The target is a Por secretion system C-terminal sorting domain protein from Prevotellaceae, and the sequence here may be a single domain of it. Such domains mark proteins for export across the bacterial outer membrane.

Target sequence: MNEIPKSNEAEISFSQNILRITGGVGQVVYIYNVTGVCVMSMRVDSNDKRFDLNLHRGCYIVKVGKTVRKISVY

The binder meets one face of this small β-rich domain. Strand residues Y30, Y32, V39, M40, S41, C59, I61, V68 and K70 line the site, and the loop V34, T35, G36, V37, C38 runs through it. The surface is mostly hydrophobic, with exposed loop backbone available for hydrogen bonds and a positive charge at K70.

The binder is an antibody Fv, numbered sequentially along each chain.

Starting VH and VL: VH: DVQLVESGGGLVQPGGSRKLSCAASGFTISDYAMHWVRQAPEMGLEWVAYISALFGFTYYGDTVKGRFTISRDNPKNTLFLQMTSLRSEDTAMYYCARKLSKDFLVNRQMAYWGQGTSVTVSS VL: NIMLTQSPSSLAVSAGERVTMSCKSTQSLFNIYDKKNYLAWYQQKPGQSPKLLIYWASTRHSGVPDRFTGSGSGTDFTLTINSVQPEDLAVYYCHQLLDGFTFGGGTKLEIK

The predicted pose of the binder on its target:
Amino acid sequence: MNEIPKSNEAEISFSQNILRITGGVGQVVYIYNVTGVCVMSMRVDSNDKRFDLNLHRGCYIVKVGKTVRKISVY
Amino acid sequence: DVQLVESGGGLVQPGGSRKLSCAASGFTISDYAMHWVRQAPEMGLEWVAYISALFGFTYYGDTVKGRFTISRDNPKNTLFLQMTSLRSEDTAMYYCARKLSKDFLVNRQMAYWGQGTSVTVSS
Amino acid sequence: NIMLTQSPSSLAVSAGERVTMSCKSTQSLFNIYDKKNYLAWYQQKPGQSPKLLIYWASTRHSGVPDRFTGSGSGTDFTLTINSVQPEDLAVYYCHQLLDGFTFGGGTKLEIK
Repeated sequence: MNEIPKSNEAEISFSQNILRITGGVGQVVYIYNVTGVCVMSMRVDSNDKRFDLNLHRGCYIVKVGKTVRKISVY
Repeated sequence: DVQLVESGGGLVQPGGSRKLSCAASGFTISDYAMHWVRQAPEMGLEWVAYISALFGFTYYGDTVKGRFTISRDNPKNTLFLQMTSLRSEDTAMYYCARKLSKDFLVNRQMAYWGQGTSVTVSS
Repeated sequence: NIMLTQSPSSLAVSAGERVTMSCKSTQSLFNIYDKKNYLAWYQQKPGQSPKLLIYWASTRHSGVPDRFTGSGSGTDFTLTINSVQPEDLAVYYCHQLLDGFTFGGGTKLEIK
């Protein structure tokens, strides 16, 4: 029996400068620097969306709906 | 209700150190970005330091960078400002402030302010 | 480094008059990614802590009377008080949140 998601809550993963968003279709991915300035935004238009980030080295916070994750760009 | 109470001010000699406290009530301090802002006598507002919600990223104004450290003790629900190498120009009323909304975003508007604690750097 | 210049530095008006004050930024505070101007206005009455009035340039904070209006975009911002009341005696500061967290020098409002 396949599991049916109960919410539009996204999952965030980040590896090798690729940001992966699963779930959250129709929501906007916001990326913030450490002082809270929005430095990038993207719409999630598929159930498994991948973004090749072009950001300066540093720490960032990724938010999709209620899901929040710290990422490090090297 | 949200309340912020600063303490730890007073008279200190140049080159000295002092640790300010900001006791928070009505909210969990780690859920919100927090700031220190100061105001020298008869002067305008100067932003001093910032600590982000959750992950605790810190950022400092140029005039205090390297001398001041913002921190928090989450179990005690208290924000701190550790000041070292104090100068006469650090004489000011020091306010702590909390951002407007509960989210993980760093750096929104400073909606809640304490009453301030006075620091005087004089020999 | 973003600097904010407020003008006038002070003014005095009669109760009921309309007041306009300016805040200019050395660079645009408009963020294309979230479509917001990273500018807030604060009121500080004598002997009190600052109070948030306006955020995102034009959004009134909860409990702020509708006589207070924020406007502008980019580098030029205005705070307007449509019918000044005696309790509006204060210094008004603009504040940017884009790069650092600098305040303007303030505009002192007195009521004749």

At the start, VH brings Y50, F55, F57 and Y59 from CDR-H2 and F104, L105 and V106 from CDR-H3. VL brings N31, Y33, D34 and Y38 from CDR-L1 and F101 from CDR-L3. All the structures here are models, and every change in binding is a computed estimate, not a measurement. Each variant is built on the working design, meaning the best so far.

## VH S52→F with VH D103→L

Once S52→F in CDR-H2 and D103→L in CDR-H3 are made, the binder is predicted to grip the target more tightly than the starting design does. Both edits are carried forward. S52 only grazes target V34, while F52 lies against V34 and I61. D103 sits at the margin near target K63, and L103 is just as marginal near I61. Nearby, F55 trades I61 for C59, and F57 gives up C59 and K70. The likely gain is a large aromatic ring on a hydrophobic patch, though the pair was tested together and the share of each edit is unknown.

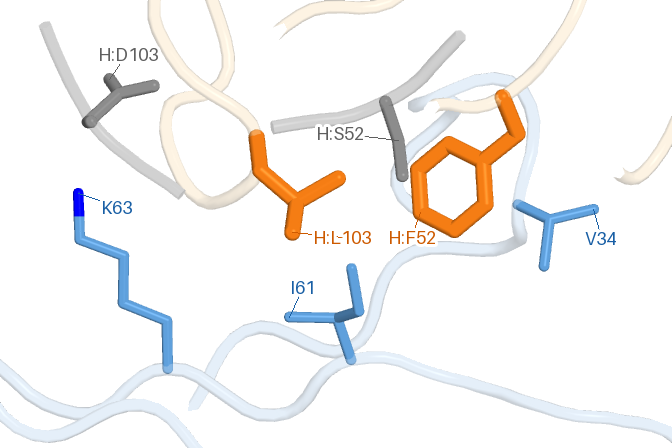
VH S52→F and D103→L, with the old side chains in gray, the new ones in orange and target residues V34, I61 and K63 in blue. Each close-up shows one of several predicted models, with close polar atoms joined by dashes; the discussion ignores those that don't recur across predictions.

## VL Y33→N

Bearing the Y33→N substitution in CDR-L1, the binder is predicted to bind with about the same strength as the working design, which stays as it was. Y33 covers target C38, V39 and M40, and its own backbone hydrogen-bonds to S41. N33 keeps that backbone bond and the contacts with C38 and M40. It loses the packing against V39, but its side chain now hydrogen-bonds to the backbone of C38 and V39. The new polar bonds plausibly make up for the lost aromatic surface.

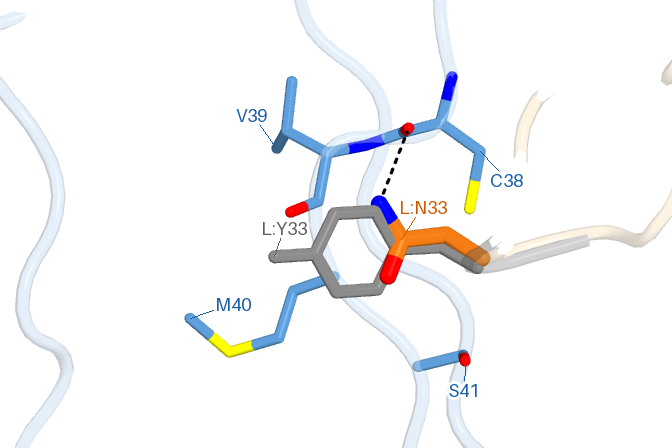
VL Y33→N beside target residues C38, V39, M40 and S41.

## VH F104→W

With F104→W in place in CDR-H3, predicted binding is about the same as for the working design, and the edit is not kept. F104 rests against target I61 and V68; W104 holds V68 but loses I61. Both side chains are large, aromatic and hydrophobic, which probably explains why the exchange matters so little.

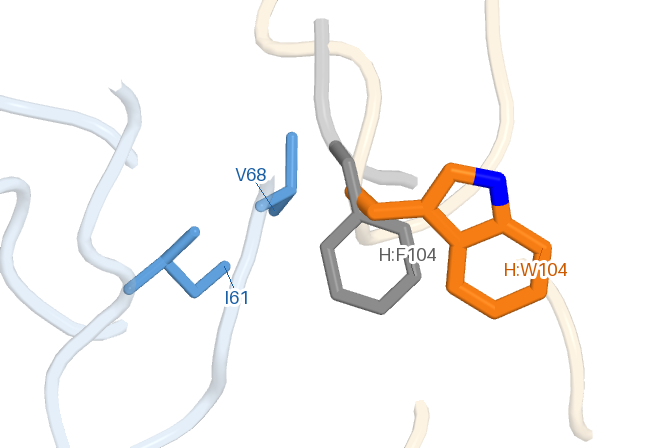
VH F104→W beside target residues I61 and V68.

## VH F57→W with VL D34→Y

If the binder undergoes F57→W in CDR-H2 and D34→Y in CDR-L1, its complex with the target is predicted to form far less readily. The working design is retained. There, F57 lies against target V34, while D34 touches Y30 and C38. The model finds no dependable placement for this variant, so there are no new contacts to read. Both replacements are bulkier, and crowding is one possible reason, but the result can't be assigned to either edit.

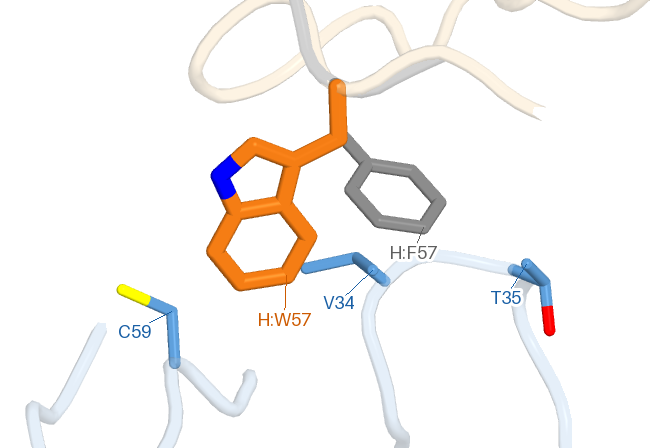
VH F57→W, with the variant laid onto the earlier design's pose, beside target residues V34, T35 and C59.

## VL Y33→T

Once Y33→T is made, the binder is predicted to hold the target far more loosely than the working design does, so Y33 stays. T33 still touches C38, V39 and M40, but the backbone hydrogen bond to S41 is gone. The change is felt across the interface: VH Y50 loses its hydrogen bond to the backbone of V34, and F52 leaves V34. F55 swaps C59 for I61 and V68, and F57 picks up I61. Threonine is much smaller than tyrosine and has no ring, so it probably anchors this spot less well.

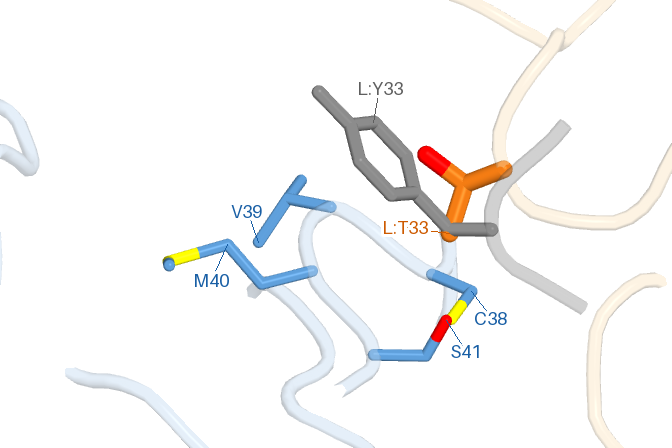
VL Y33→T beside target residues C38, V39, M40 and S41.

## VL D99→K

Bearing the D99→K substitution in CDR-L3, the binder is predicted to bind the target more strongly than the working design, and the edit is carried forward. Neither D99 nor K99 has a lasting contact with the target. The edit turns a negative charge into a positive one, but the contacts don't explain why that should help.

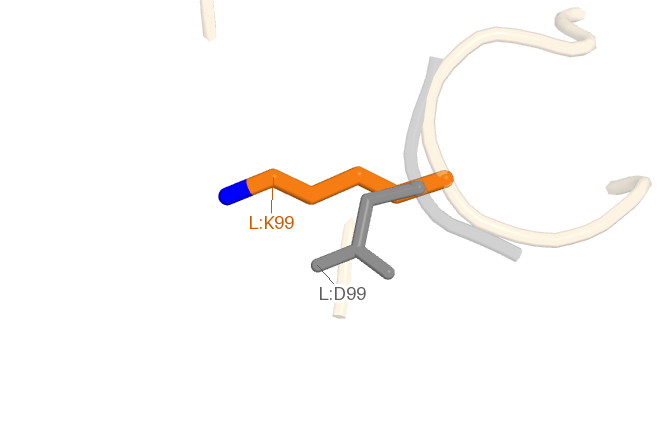
VL D99→K, with no target residue close enough to be drawn.

## VL D34→S

With D34→S in place, predicted binding is far weaker than for the working design, which goes forward unchanged. D34 touches target Y30 and C38, and S34 reaches only C38. Serine is smaller and uncharged, so the loss of contact with Y30 is a reasonable explanation.

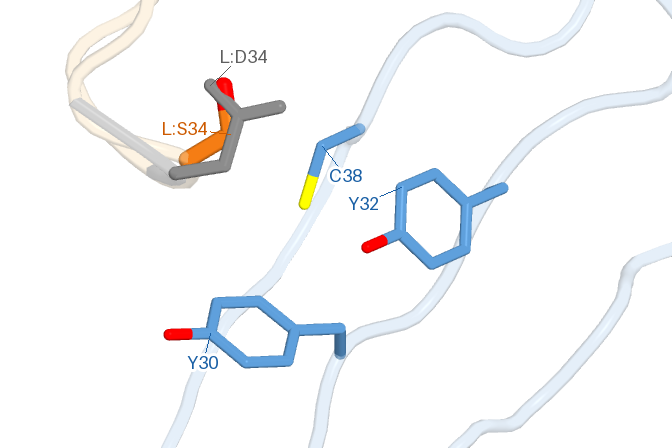
VL D34→S beside target residues Y30, Y32 and C38.

## VH F55→S with VH G56→S

If the binder undergoes F55→S and G56→S, neighbors in CDR-H2, its complex with the target is predicted to form more readily than the working design's. Both edits are carried forward. On contacts alone this is surprising: F55 lies against target V34, C59 and K70, while S55 touches nothing steadily, and position 56 has no lasting contact before or after. The one gain is elsewhere, where VL F101 settles against T35. The contacts don't account for the improvement, and the two edits can't be separated.

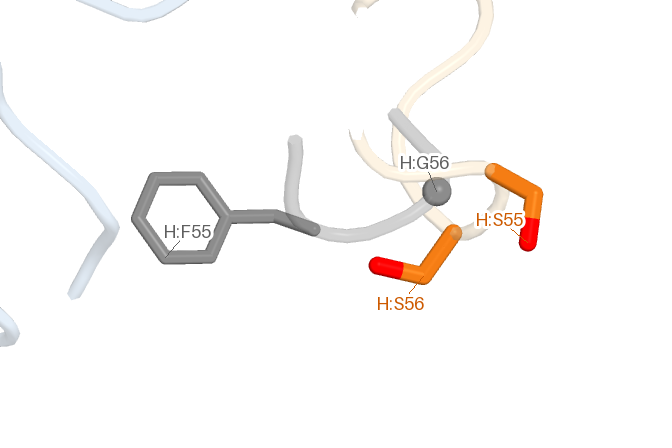
VH F55→S and G56→S, with the old binder laid onto the new pose and no target residue close enough to be drawn.

## VL N31→D

Once N31→D is made in CDR-L1, the binder is predicted to hold the target far more loosely than the working design does, and N31 is retained. Its side chain hydrogen-bonds to the backbone of target C38. With D31 the model offers no reliable pose. The two side chains are close in size, so the added negative charge is the likely problem.

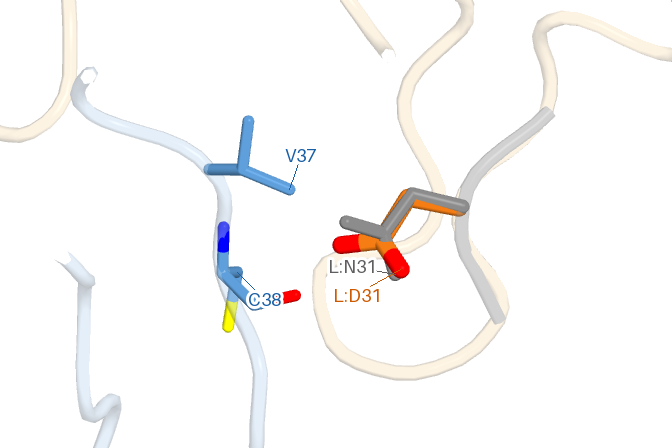
VL N31→D, with the variant laid onto the earlier design's pose, beside target residues V37 and C38.

## VH L54→M with VL L98→W

Bearing L54→M in CDR-H2 and L98→W in CDR-L3, the binder is predicted to bind the target less strongly than the working design, which is left as it was. L54 lies along target K70, whereas M54 only brushes it. On the other chain, L98 just reaches V37, and the larger W98 makes fuller contact there. The weaker hold on K70 may outweigh the gain at V37, but the edits were not tested apart.

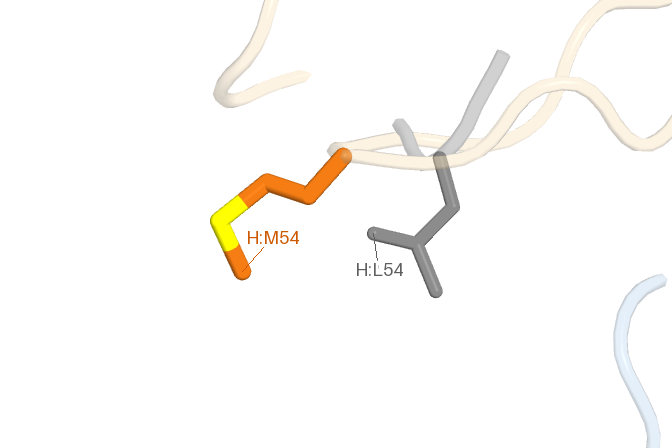
VH L54→M, with the old binder laid onto the new pose and no target residue close enough to be drawn.

## VL D34→T

With D34→T in place, predicted binding is far weaker than for the working design, so D34 stays. The contacts it makes with Y30 and C38 have no trustworthy counterpart, because the variant's pose is uncertain. Threonine is close to aspartate in size but carries no charge, which suggests that the charge itself matters here.

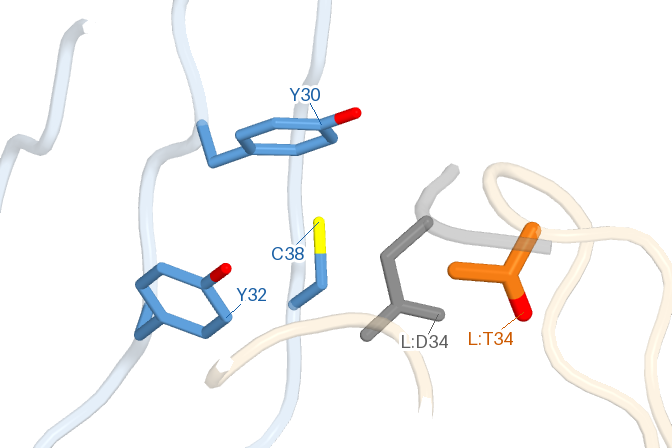
VL D34→T beside target residues Y30, Y32 and C38.

## VL D34→L with VL L98→F

If the binder undergoes D34→L and L98→F, its complex with the target is predicted to form far less readily than the working design's. Neither edit is kept. D34 touches Y30 and C38, and L98 sits at the edge of V37; the variant has no dependable pose to compare. Leucine puts a hydrophobic side chain where a charged one was, a plausible cause, though L98→F may contribute.

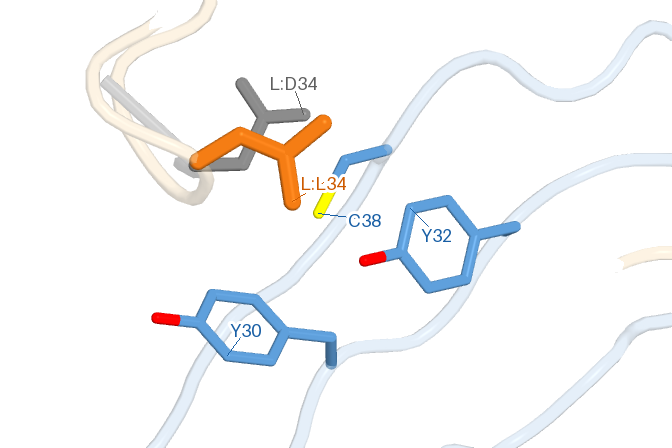
VL D34→L, with the variant laid onto the earlier design's pose, beside target residues Y30, Y32 and C38.

## VH V106→L with VL Y38→L

Once V106→L in CDR-H3 and Y38→L in CDR-L1 are made, the binder is predicted to grip the target far more loosely than the working design does, which remains in place. V106 lies against target Y32. Y38 covers V37, and its side chain hydrogen-bonds to the backbone of C38. No convincing pose emerges for the variant. Leucine can't form a side-chain hydrogen bond, so losing Y38's is a likely part of the cost, but V106→L can't be ruled out.

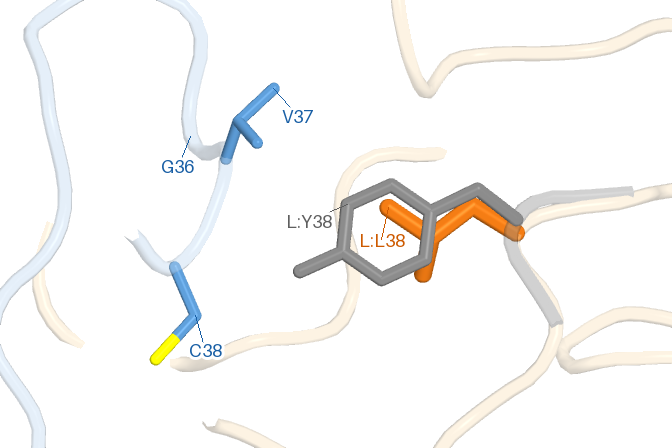
VL Y38→L, with the variant laid onto the earlier design's pose, beside target residues G36, V37 and C38.

## VL Y33→S

Bearing the Y33→S substitution, the binder is predicted to bind the target far less strongly than the working design, and Y33 stays. S33 keeps the backbone hydrogen bond to S41 and the contact with C38, but no longer reaches V39 or M40. That backbone bond is evidently not enough by itself; the small side chain probably leaves too much of the surface uncovered.

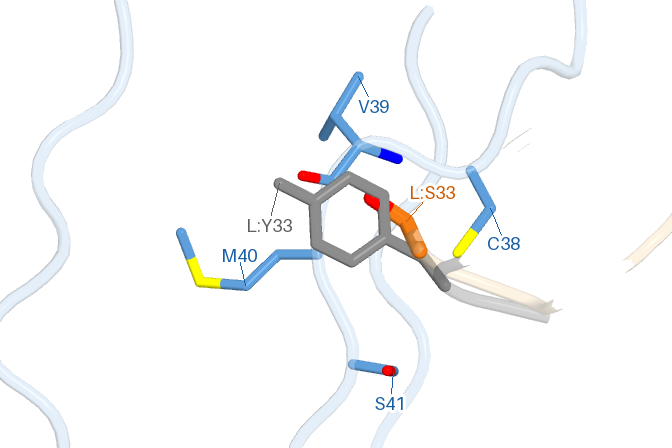
VL Y33→S beside target residues C38, V39, M40 and S41.

## VL Y33→R

With Y33→R in place, predicted binding is weaker than for the working design, so the edit is dropped. R33 keeps every contact of Y33, including the backbone bond to S41, and adds a side-chain hydrogen bond to the backbone of V39. The contacts therefore don't explain the loss. A positive charge set among hydrophobic residues may carry a cost they don't show.

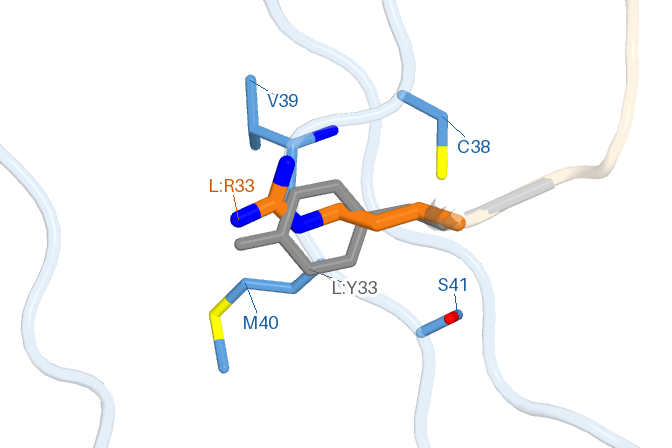
VL Y33→R beside target residues C38, V39, M40 and S41.

## VH Y50→R with VL F101→Y

If the binder undergoes Y50→R in CDR-H2 and F101→Y in CDR-L3, its complex with the target is predicted to form far less readily than the working design's, which is kept. Y50 hydrogen-bonds through its side chain to the backbone of V34 and lies against T35; R50 only skims both residues. F101 also rests on T35, and Y101 hardly reaches it. Elsewhere, VH F52 loses I61, and VH R108 exchanges its hydrogen bond to the backbone of G36 for contact with V37. The loosened hold on the V34–T35 stretch fits the result, without showing which edit is to blame.

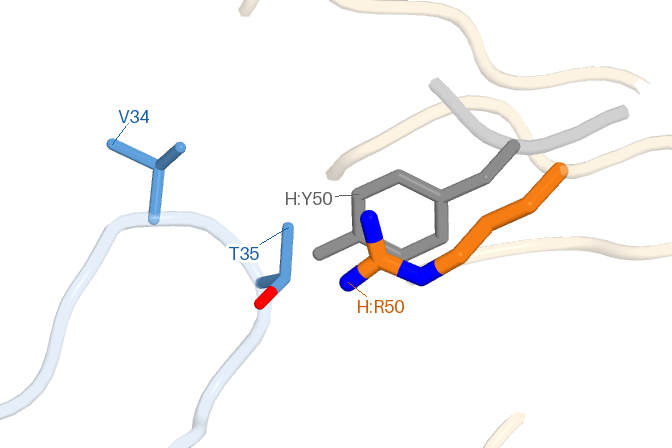
VH Y50→R beside target residues V34 and T35.

## VH F52→W with VL D34→F

Once F52→W and D34→F are made, the binder is predicted to hold the target far more loosely than the working design does, and neither edit is kept. F52 lies against V34 and I61, and D34 against Y30 and C38. The variant has no dependable pose. D34→F removes a charge at a position where smaller neutral residues also fare badly, so it is a likely contributor, but the effect of F52→W remains unknown.

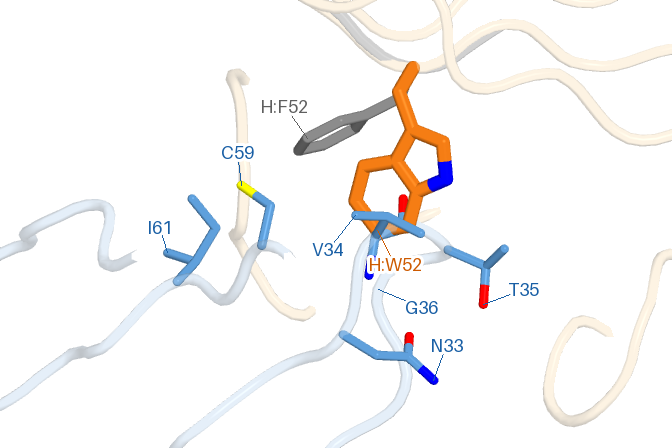
VH F52→W, with the variant laid onto the earlier design's pose, beside target residues N33, V34, T35, G36, C59 and I61.

## The final design and what the target wants

The best design overall is the one reached with F55→S and G56→S. It carries VH S52→F, D103→L, F55→S and G56→S and VL D99→K, and is predicted to bind far more strongly than the start.

Final VH and VL: VH: DVQLVESGGGLVQPGGSRKLSCAASGFTISDYAMHWVRQAPEMGLEWVAYIFALSSFTYYGDTVKGRFTISRDNPKNTLFLQMTSLRSEDTAMYYCARKLSKLFLVNRQMAYWGQGTSVTVSS VL: NIMLTQSPSSLAVSAGERVTMSCKSTQSLFNIYDKKNYLAWYQQKPGQSPKLLIYWASTRHSGVPDRFTGSGSGTDFTLTINSVQPEDLAVYYCHQLLKGFTFGGGTKLEIK

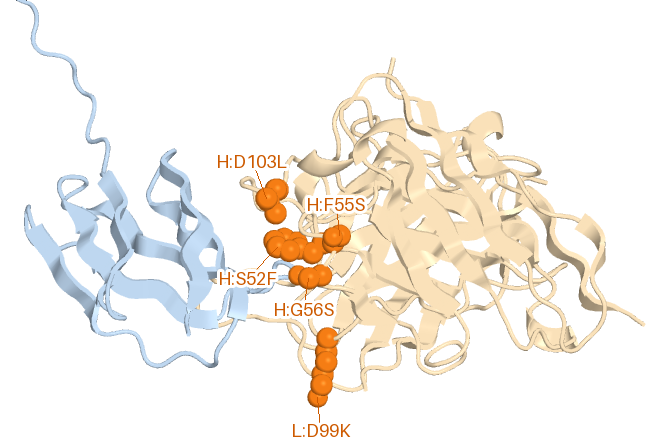
The whole final complex, with the target in pale blue, the binder in pale orange and the side chains that differ from the start as orange spheres.

The predictions favor a binder that covers the hydrophobic strands and hydrogen-bonds to the loop backbone. In VL CDR-L1, position 34 wants aspartate: serine and threonine each fail alone, and tyrosine, leucine and phenylalanine fail in pairs. Position 31 wants asparagine, not its charged relative. Position 33 accepts tyrosine or asparagine, but not small serine or threonine, and arginine is also worse. Y38, which both covers V37 and bonds to C38, looks worth keeping, though it was changed only alongside V106.

In VH, position 104 takes either phenylalanine or tryptophan against V68. F52 suits the V34 and I61 patch, and Y50 holds V34 and T35, but both rest on paired edits. So does the case for leaving L54, F57 and V106 alone. Serines at 55 and 56 and lysine at VL 99 are favored without a contact to explain them, a reminder that more contact does not always mean better predicted binding. The clearest things to avoid are losing the charge at VL 34, adding one at VL 31, and shrinking the side chain at VL 33.